# Fitting a minibinder to a mixed surface on an SRPBCC protein

A surface that is greasy in one place and charged in the next poses a chemical problem. Nonpolar groups gain from being covered, while charged groups pay for losing their water unless they find a partner. Our target, an SRPBCC family protein from Actinomycetota, presents both kinds, and the binder has 73 residues with which to meet them. All structures and binding outcomes here come from computation, and none has been measured.

Target sequence: MSHIQVSIDINAPVSRVWEVVEPVERHIDWMADAVAIRFQTEQTRGVGTKFFCDTKVGPIKLVDVMTITAWEPNAVMGVTHTGVVTGTGEFTLTALTESTTRFTWTESLVFPWWLGGPIGAIVGGQIVMKAIWRRNLRELKKLVEA

Starting binder sequence: ILEKFLAKVLSYAGSDMDEDDAAEKLVSFIEDNGDDFLALAEENGLPGPEGYLYLAAMLIPAAVQIIRERRAQ

Here is the predicted structure of the unmutated complex.
């Protein structure tokens, strides 16, 4: 099991950051590898919302199956996901000041056995995933502050 | 393609770029040149989506290690 934690400080109030991330279908605007969100439930917000996330990593097309497991407006959104990598993820919003928010993404992952060959491949997967999420959070910051 | 990748790694090693920033740019390079890296993986006995993902998972930590070693000299 692998753990990833990435944070970024955004020059906006918590409510503004939540406003940008609350529409699940708009996550494709800042998650660089996410192409489309296809809801499987009638609800599109809150705990129990289920959707496919169509993902493209370079030339490779993947589908993650996502279920929202935590939803606290202005504070927390948590998911479980299944795909090439299975795990849980959660972002949290922390008010640093009235006008500054820390956005934190945490994730616990299980890599497939064929990526878990040499220990280097497992560690490499963590480094790659951290890099992808650092990039995503930078795009979120740009979007919120635009 | 591997030659271009290594050239970028060495350029970042010669700069003051943070390792995490370098890793991000190198991940983007592999993604932006995905067809070339897919072909490279296949040429080395790693075909298909799994081979591409495995190759990326090996190349990025190797690149970070090269940057560290060059800066220690």
């Amino acid at each position: 099991m692998s753990h990833i934690q990435v944070s970024i400080d955004i020059n906006a109030p918590v409510s503004r950051v939540w406003e940008v991330v609350e529409p699940v279908e708009r996550h494709i605007d800042w998650m660089a590898d996410a192409v489309a969100i296809r809801f499987q439930t009638e609800q599109t917000r809150g705990v129990g919302t289920k959707f496919f996330c169509d993902t493209k990593v370079g030339p490779i097309k993947l589908v993650d199956v996502m279920t929202i497991t935590a939803w606290e407006p202005n504070a927390v959104m948590g998911v479980t996901h299944t795909g090439v990598v299975t795990g849980t993820g959660e972002f949290t919003l922390t008010a640093l000041t009235e006008s500054t928010t820390r956005f934190t993404w945490t994730e616990s992952l299980v890599f497939p056995w064929w990526l878990g060959g040499p220990i280097g491949a497992i560690v490499g997967g963590q480094i790659v995933m951290k890099a992808i999420w650092r990039r995503n959070l930078r795009e979120l910051k740009k979007l919120v502050e635009a | 393609i591997l030659e271009k990748f290594l050239a970028k790694v060495l350029s970042y090693a010669g700069s003051d770029m943070d390792e995490d920033d370098a890793a991000e740019k190198l991940v983007s390079f592999i993604e932006d040149n995905g067809d070339d890296f897919l072909a490279l993986a296949e040429e080395n006995g790693l075909p298909g989506p799994e081979g591409y993902l495995y190759l990326a998972a090996m190349l990025i930590p190797a690149a970070v290690q090269i940057i560290r070693e060059r800066r220690a000299q």

The target's site includes a helical stretch running from W114 and L115 through the small G120, A121, G124 and G125 to the nonpolar I127, V128 and A131, and then the basic R134, R135 and R138. Nearby lies the G58–P59 loop, flanked by strand residues V57 and I60. The binder faces these with helices 2 and 3. Each mutant is made from, and compared with, the current lead, initially the starting sequence.

## The aromatic contacts of helix 3

The first mutant combines Y52→S and Y54→F. The binder's Y52 rests against target V57, P59 and I60, while its Y54 meets target L115, P118 and A121. This variant is predicted to bind far worse and is dropped. No reliable bound arrangement emerges, so there are no new contacts to read. Serine gives up a whole ring and phenylalanine only a hydroxyl, which makes position 52 the likelier culprit, but the pair cannot be separated.

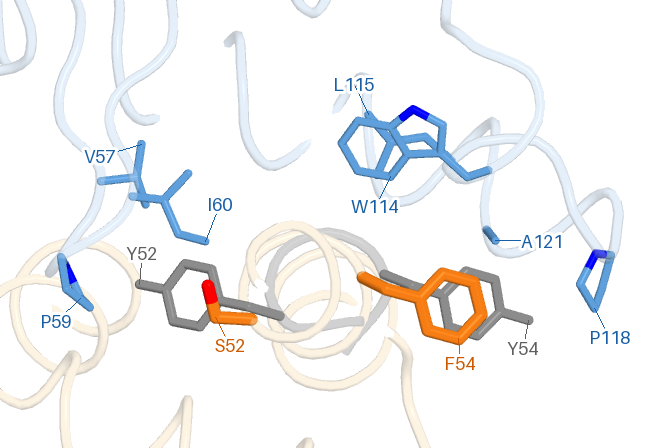
Binder mutations Y52→S and Y54→F near target V57, P59, I60, L115, P118 and A121, with old side chains gray, new ones orange and target residues blue. In every panel, a dashed line is a polar contact in that particular model; the text counts only contacts that most of the models share.

Next is P61→Y, replacing a helix 3 proline that touches target G124. Taken on its own, it appears to favor binding in the prediction, and the mutant becomes the current lead. The tyrosine lies against target G120 and V123, and binder A57 and M58 gain contacts along the same helix, although a salt bridge to target R138 and a contact with target V57 disappear. Glycine leaves backbone exposed for a flat ring to cover, and removing proline may also let the binder's helix settle more closely.

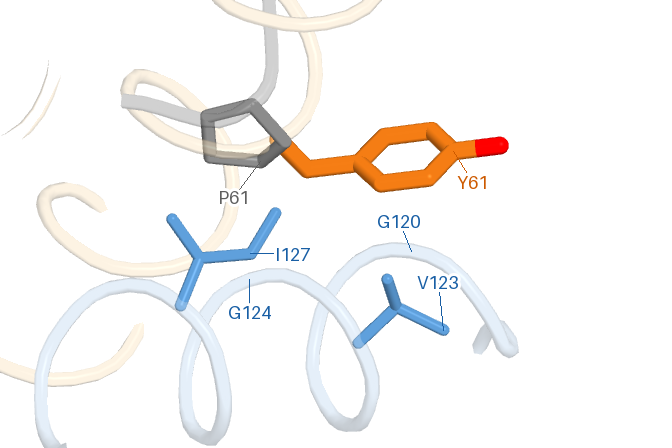
Binder P61→Y beside target G120, V123, G124 and I127.

## The loop, the basic patch and the tryptophan

L38→M changes a helix 2 leucine that, in the current lead, only grazes target I60. The model suggests that it leaves affinity lower than before, so leucine stays. Methionine reaches both P59 and I60 of the target, and this added contact does not explain the loss. Perhaps the flexible chain costs more to order, or supports the binder's own fold less well.

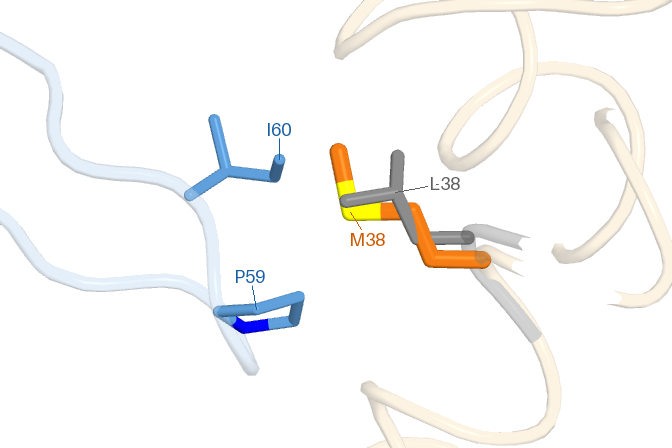
Binder L38→M beside target P59 and I60.

E24→D shortens a helix 2 glutamate that lies against target A131 and R134 and forms salt bridges with R134 and R138. The mutation is expected to leave affinity about intact and is not adopted. Aspartate keeps those bridges and the A131 contact, while binder D20, D21 and S28 lose polar links to the target. Such exposed pairings compete with water, so individually they may be worth little.

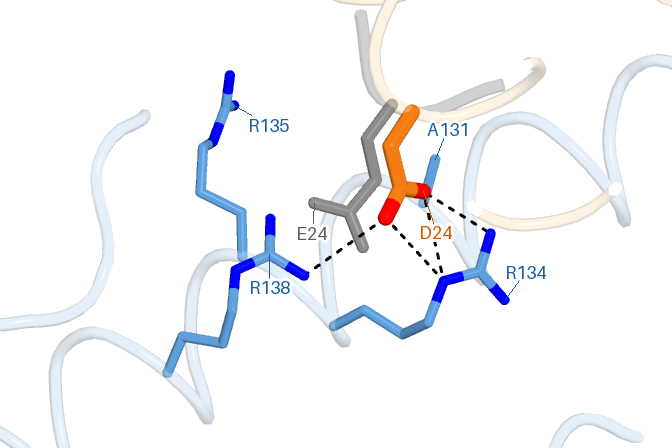
Binder E24→D among target A131, R134, R135 and R138.

E50→A trims a helix 3 glutamate that leans on target W114. Predicted affinity afterward is essentially unchanged, and the current lead stands. Alanine still touches W114, suggesting that the useful contact comes from the part of the residue nearest the backbone, with little need for the carboxylate.

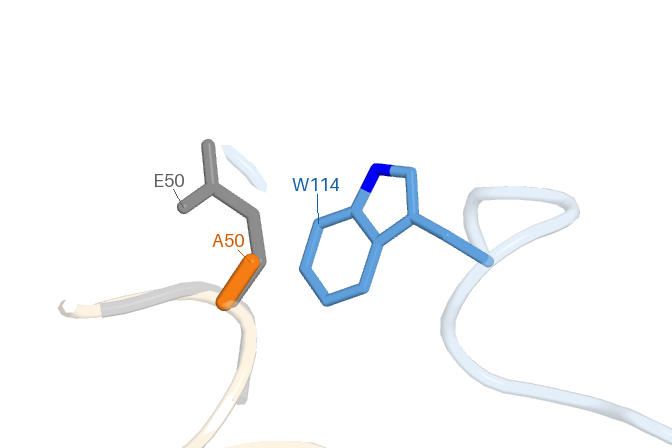
Binder E50→A beside target W114.

D20→T removes a helix 2 charge that pairs with target K130, from a residue that also touches R134. The variant is computed to bind worse and is set aside. Threonine keeps the R134 contact but cannot form a salt bridge. Since E24→D lost the same K130 bridge without penalty, what matters may be having an acid near this basic patch, more than any particular pairing.

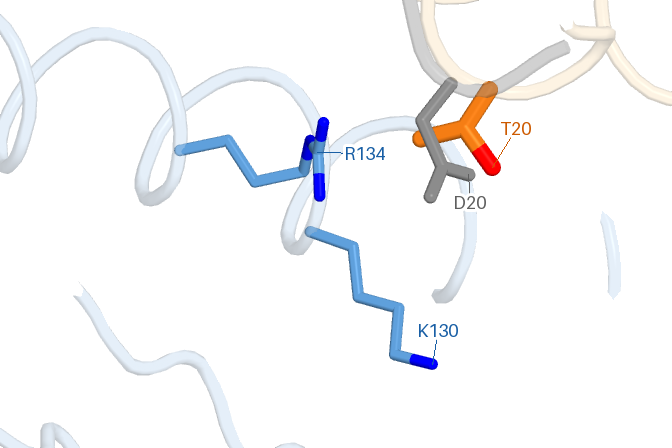
Binder D20→T near target K130 and R134.

E24→V returns to the binder glutamate that touches target A131 and bridges to R134 and R138. By itself, this mutation is predicted to strengthen binding, and it joins the current lead. Valine sits against A131 and R135. Binder D21 trades its bridge to R134 for one to R138, and D20 lets go of K130. A compact nonpolar group probably covers the alanine and the arginine's hydrocarbon stem at less cost in lost hydration than either acid, while neighboring aspartates still supply negative charge.

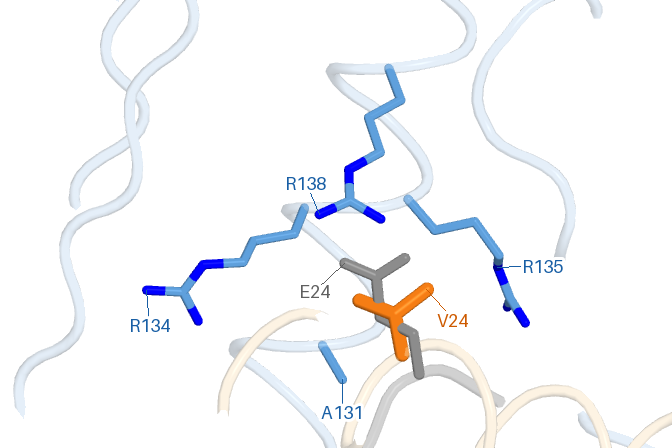
Binder E24→V among target A131, R134, R135 and R138.

## The nonpolar face of the target helix

V24→I and I60→F enlarge two binder residues: V24, against target A131 and R135, and I60 in helix 3, against target I127 and V128. The model puts affinity far lower than before, and neither is kept. Isoleucine leaves A131 for R134, R135 and R138, while phenylalanine retains the old partners. Binder V27 and E31 lose touch with target V128 and G58, respectively. Extra bulk may prop the surfaces apart, though either mutation could be responsible.

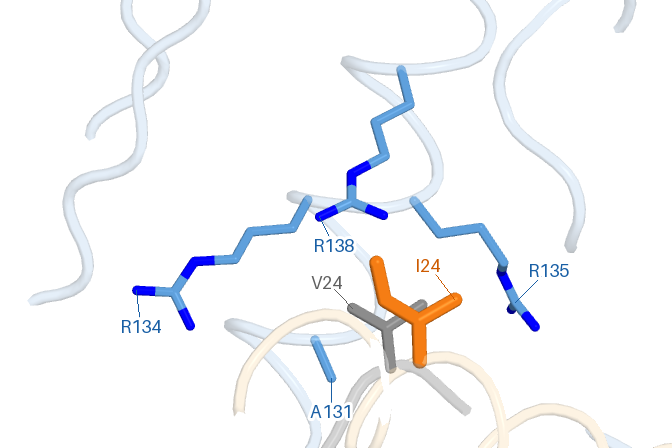
Binder V24→I, one of the paired mutations, near target A131, R134, R135 and R138.

The next mutant pairs L2→K with I60→M. Binder L2, in helix 1, has no lasting target contact, and binder I60 meets target I127 and V128. Together the mutations are expected to raise affinity, and both enter the current lead. K2 also makes no lasting contact, M60 keeps the same partners, and binder V27 loses V128, so the contacts do not explain the gain. Unbranched methionine may adapt better to this surface, but an indirect benefit from lysine cannot be excluded.

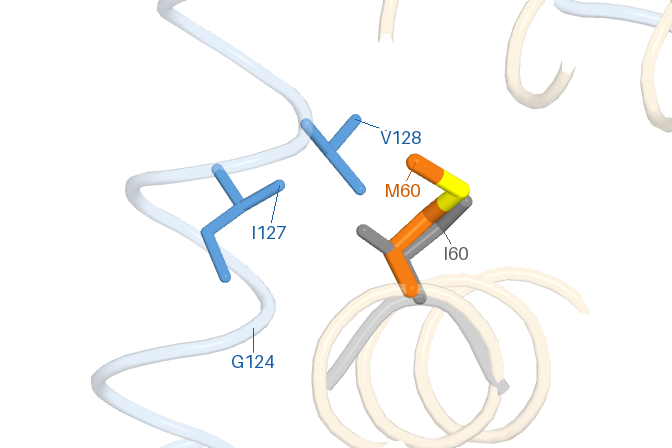
Binder I60→M, one of the paired mutations, beside target G124, I127 and V128.

## Along the middle of helix 2

G34→Y puts a large ring where the binder's glycine just brushes target P59. Predicted affinity is sharply reduced, and glycine stays. Tyrosine touches target V57, G58, P59 and I60, but binder E31, L38 and Y52 all lose contacts with that loop. The ring seems to act as a wedge, making its own contacts at its neighbors' expense.

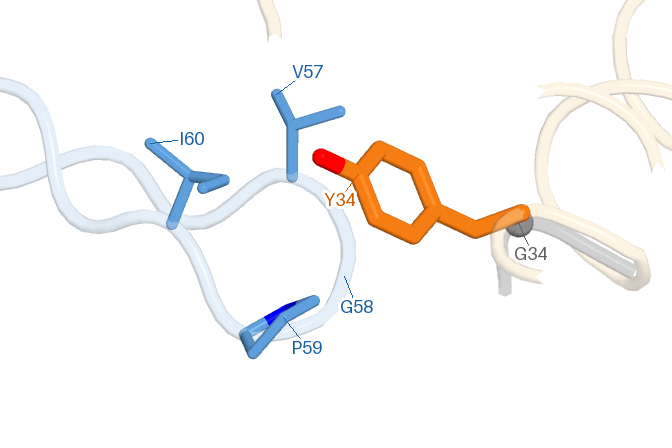
Binder G34→Y beside target V57, G58, P59 and I60.

S28→D replaces a binder serine that hydrogen-bonds to target R135. The variant shows neither gain nor loss in predicted binding and is not carried forward. Aspartate forms a salt bridge with R135, and binder Y54 picks up target L115. The added attraction may be offset by the cost of partly dehydrating a charge.

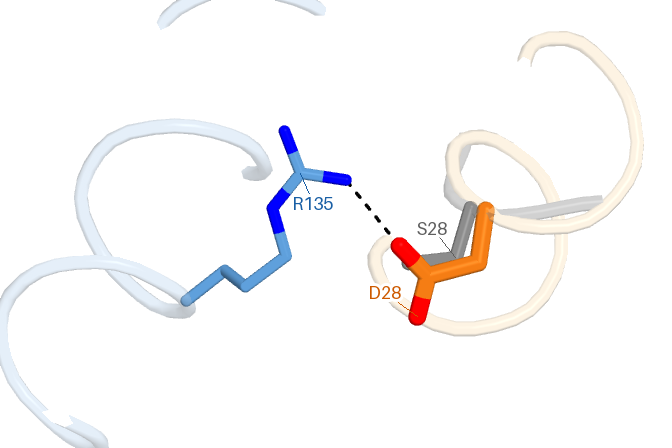
Binder S28→D beside target R135.

V27→I adds a carbon to a binder residue touching target A131. Taken alone, it appears binding-neutral in the model, so valine remains. Isoleucine reaches target V128 as well as A131, and binder Y54 again gains L115. There seems to be room here, but little reward for filling it.

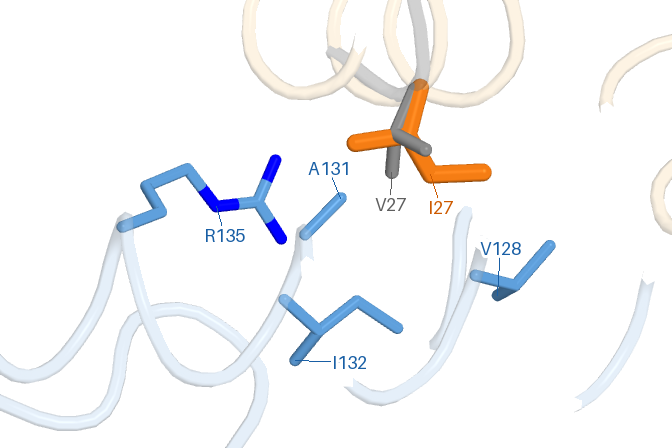
Binder V27→I near target V128, A131, I132 and R135.

## Close approaches and charges on both helices

E50→L and A57→P alter helix 3, where binder E50 touches target W114 and binder A57 touches target G124. The model suggests that the pair lowers affinity, and it is discarded. Leucine keeps W114 and proline meets G124 and G125, but binder Y54 loses target A121. Proline lacks the backbone NH needed for helical hydrogen bonding and may distort this segment. Position 50 tolerated alanine, though that does not clear leucine.

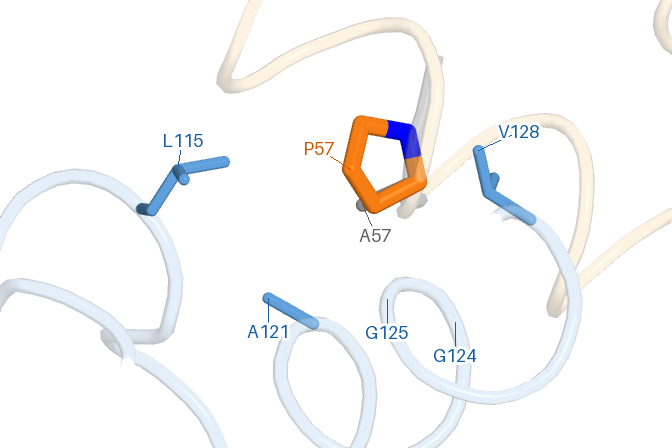
Binder A57→P, made alongside E50→L, near target L115, A121, G124, G125 and V128.

E31→K comes with G34→V. Binder E31 touches target G58 and bridges to R135, while sitting near the like-charged target D33; binder G34 skims P59. These mutations are expected to lower affinity greatly, and neither is retained. The mutant cannot be placed on the target with confidence. Lysine might suit D33 but would face the positive R135, and valine could crowd the loop, so either may contribute.

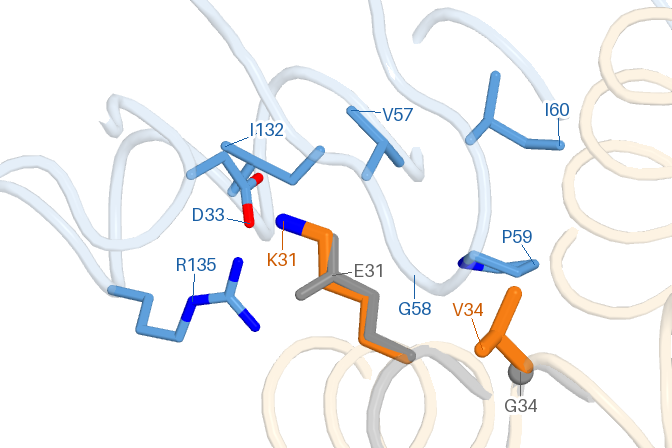
Binder E31→K and G34→V, laid onto the earlier design's pose, near target D33, G58, P59 and R135.

E31→W changes the same binder glutamate alone, with its G58 contact, R135 bridge and proximity to D33. Computed affinity is reduced, so the current lead keeps E31. Tryptophan touches target V57, G58, V128 and I132, and binder V27 gains V128, but the salt bridge is gone and binder L38 loses P59. Added nonpolar contact and relief from D33 apparently do not repay those losses.

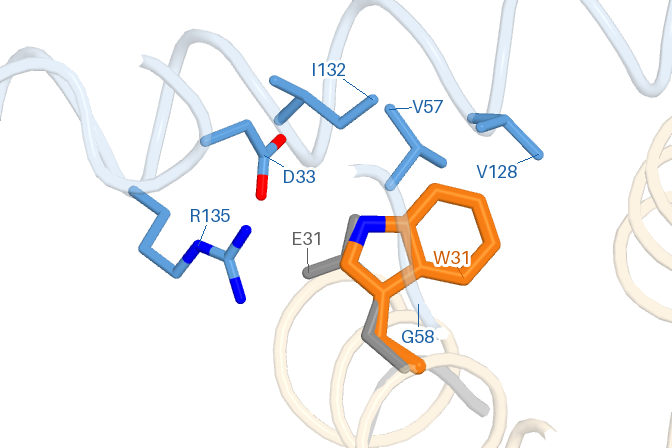
Binder E31→W among target D33, V57, G58, V128, I132 and R135.

D21→Q is combined with A57→P. Binder D21 bridges to target R138, and binder A57 lies against target G124. This variant is predicted to bind worse and is dropped. Glutamine makes only glancing contact with R138, while proline again meets G124 and G125. Binder Y54 once more loses A121, though it gains L115 and binder V27 gains V128. The recurring pattern casts suspicion on proline, but it is never tested alone, and the missing charge may matter too.

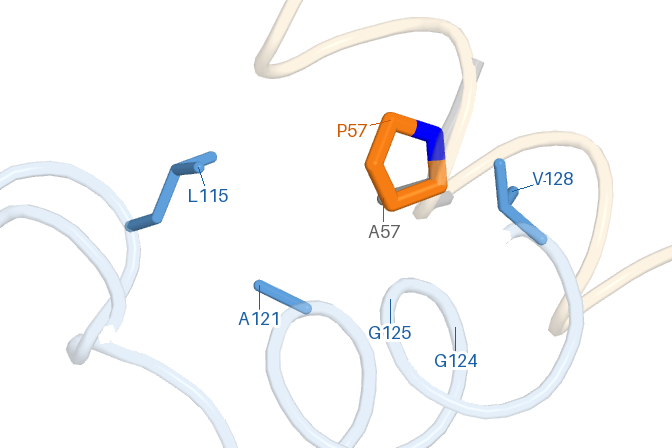
Binder A57→P, made alongside D21→Q, near target L115, A121, G124, G125 and V128.

G34→A adds just a methyl group to the binder glycine that brushes target P59. On its own, it appears to disfavor binding in the calculation and is not kept. Alanine touches target G58 and P59, while binder E31 loses G58. Alanine usually stabilizes a helix better than glycine, so the loss points to a lack of space, consistent with the larger penalties in the tyrosine and valine mutants.

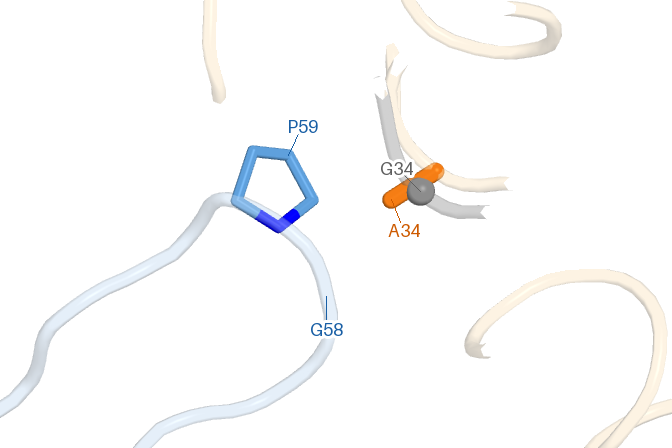
Binder G34→A beside target G58 and P59.

M58→T and M60→R replace two helix 3 methionines, the first covering target G120 and A121, the second target I127 and V128. The model leaves affinity far lower than before, and both methionines stay. It finds no dependable binding arrangement. Threonine is shorter and less suited to a helix, and arginine brings charge to a nonpolar patch. Both are plausible causes, and neither is isolated.

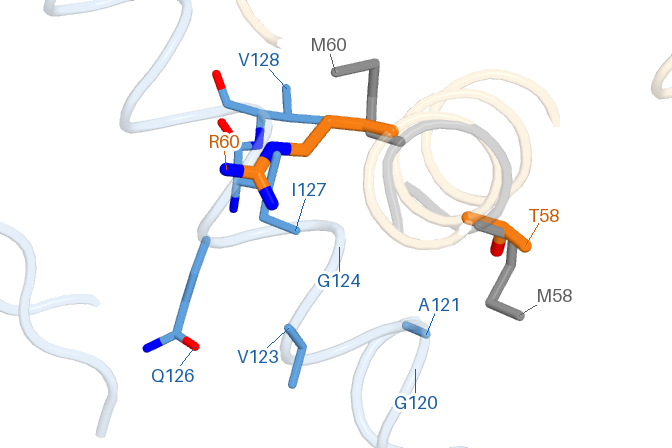
Binder M58→T and M60→R, laid onto the earlier design's pose, near target G120, A121, V123, G124, I127 and V128.

## The whole interface

The best design carries L2→K, E24→V, I60→M and P61→Y. It is predicted to bind far better than the starting design, with a confidently modelled interface.

Final binder sequence: IKEKFLAKVLSYAGSDMDEDDAAVKLVSFIEDNGDDFLALAEENGLPGPEGYLYLAAMLMYAAVQIIRERRAQ

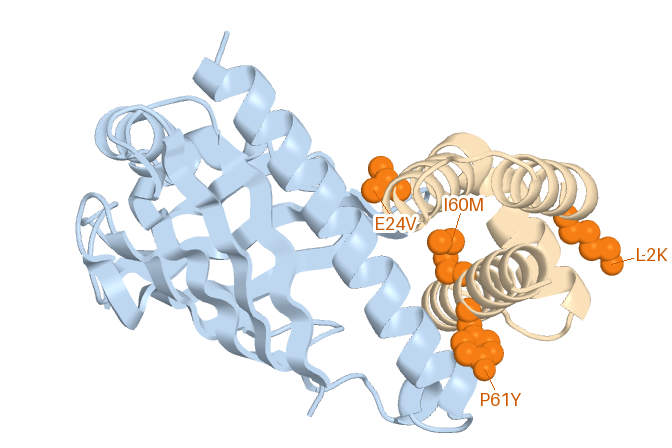
The final complex, with the target pale blue, the binder pale orange and side chains that differ from the start shown as orange spheres.

The predictions favor a largely nonpolar helix 3 against the target's glycine-rich helix. Binder Y61 covers target G120 and V123, a small A57 faces G124, M58 covers G120 and A121, and M60 and V64 meet I127. Binder Y52 and Y54 supply rings for the target's P59 loop and P118 region, while L53 and the more tolerant position 50 meet W114. Support for the individual choices at 52, 54, 57, 58 and 60 rests on paired mutations.

On helix 2, the predictions favor a compact valine at 24 against target A131, with acids at 20 and 31, and perhaps 21, facing the arginines. Position 27 accepts valine or isoleucine, and 28 serine or aspartate. Beside the target's loop, glycine at 34 and leucine at 38 are preferred. They argue against any side chain at 34 or bulk in place of E31 and, less certainly, against proline at 57, charge at 60, or enlarging 24 and 60 together. Added contacts alone are a poor guide here, especially when they displace those of neighboring residues.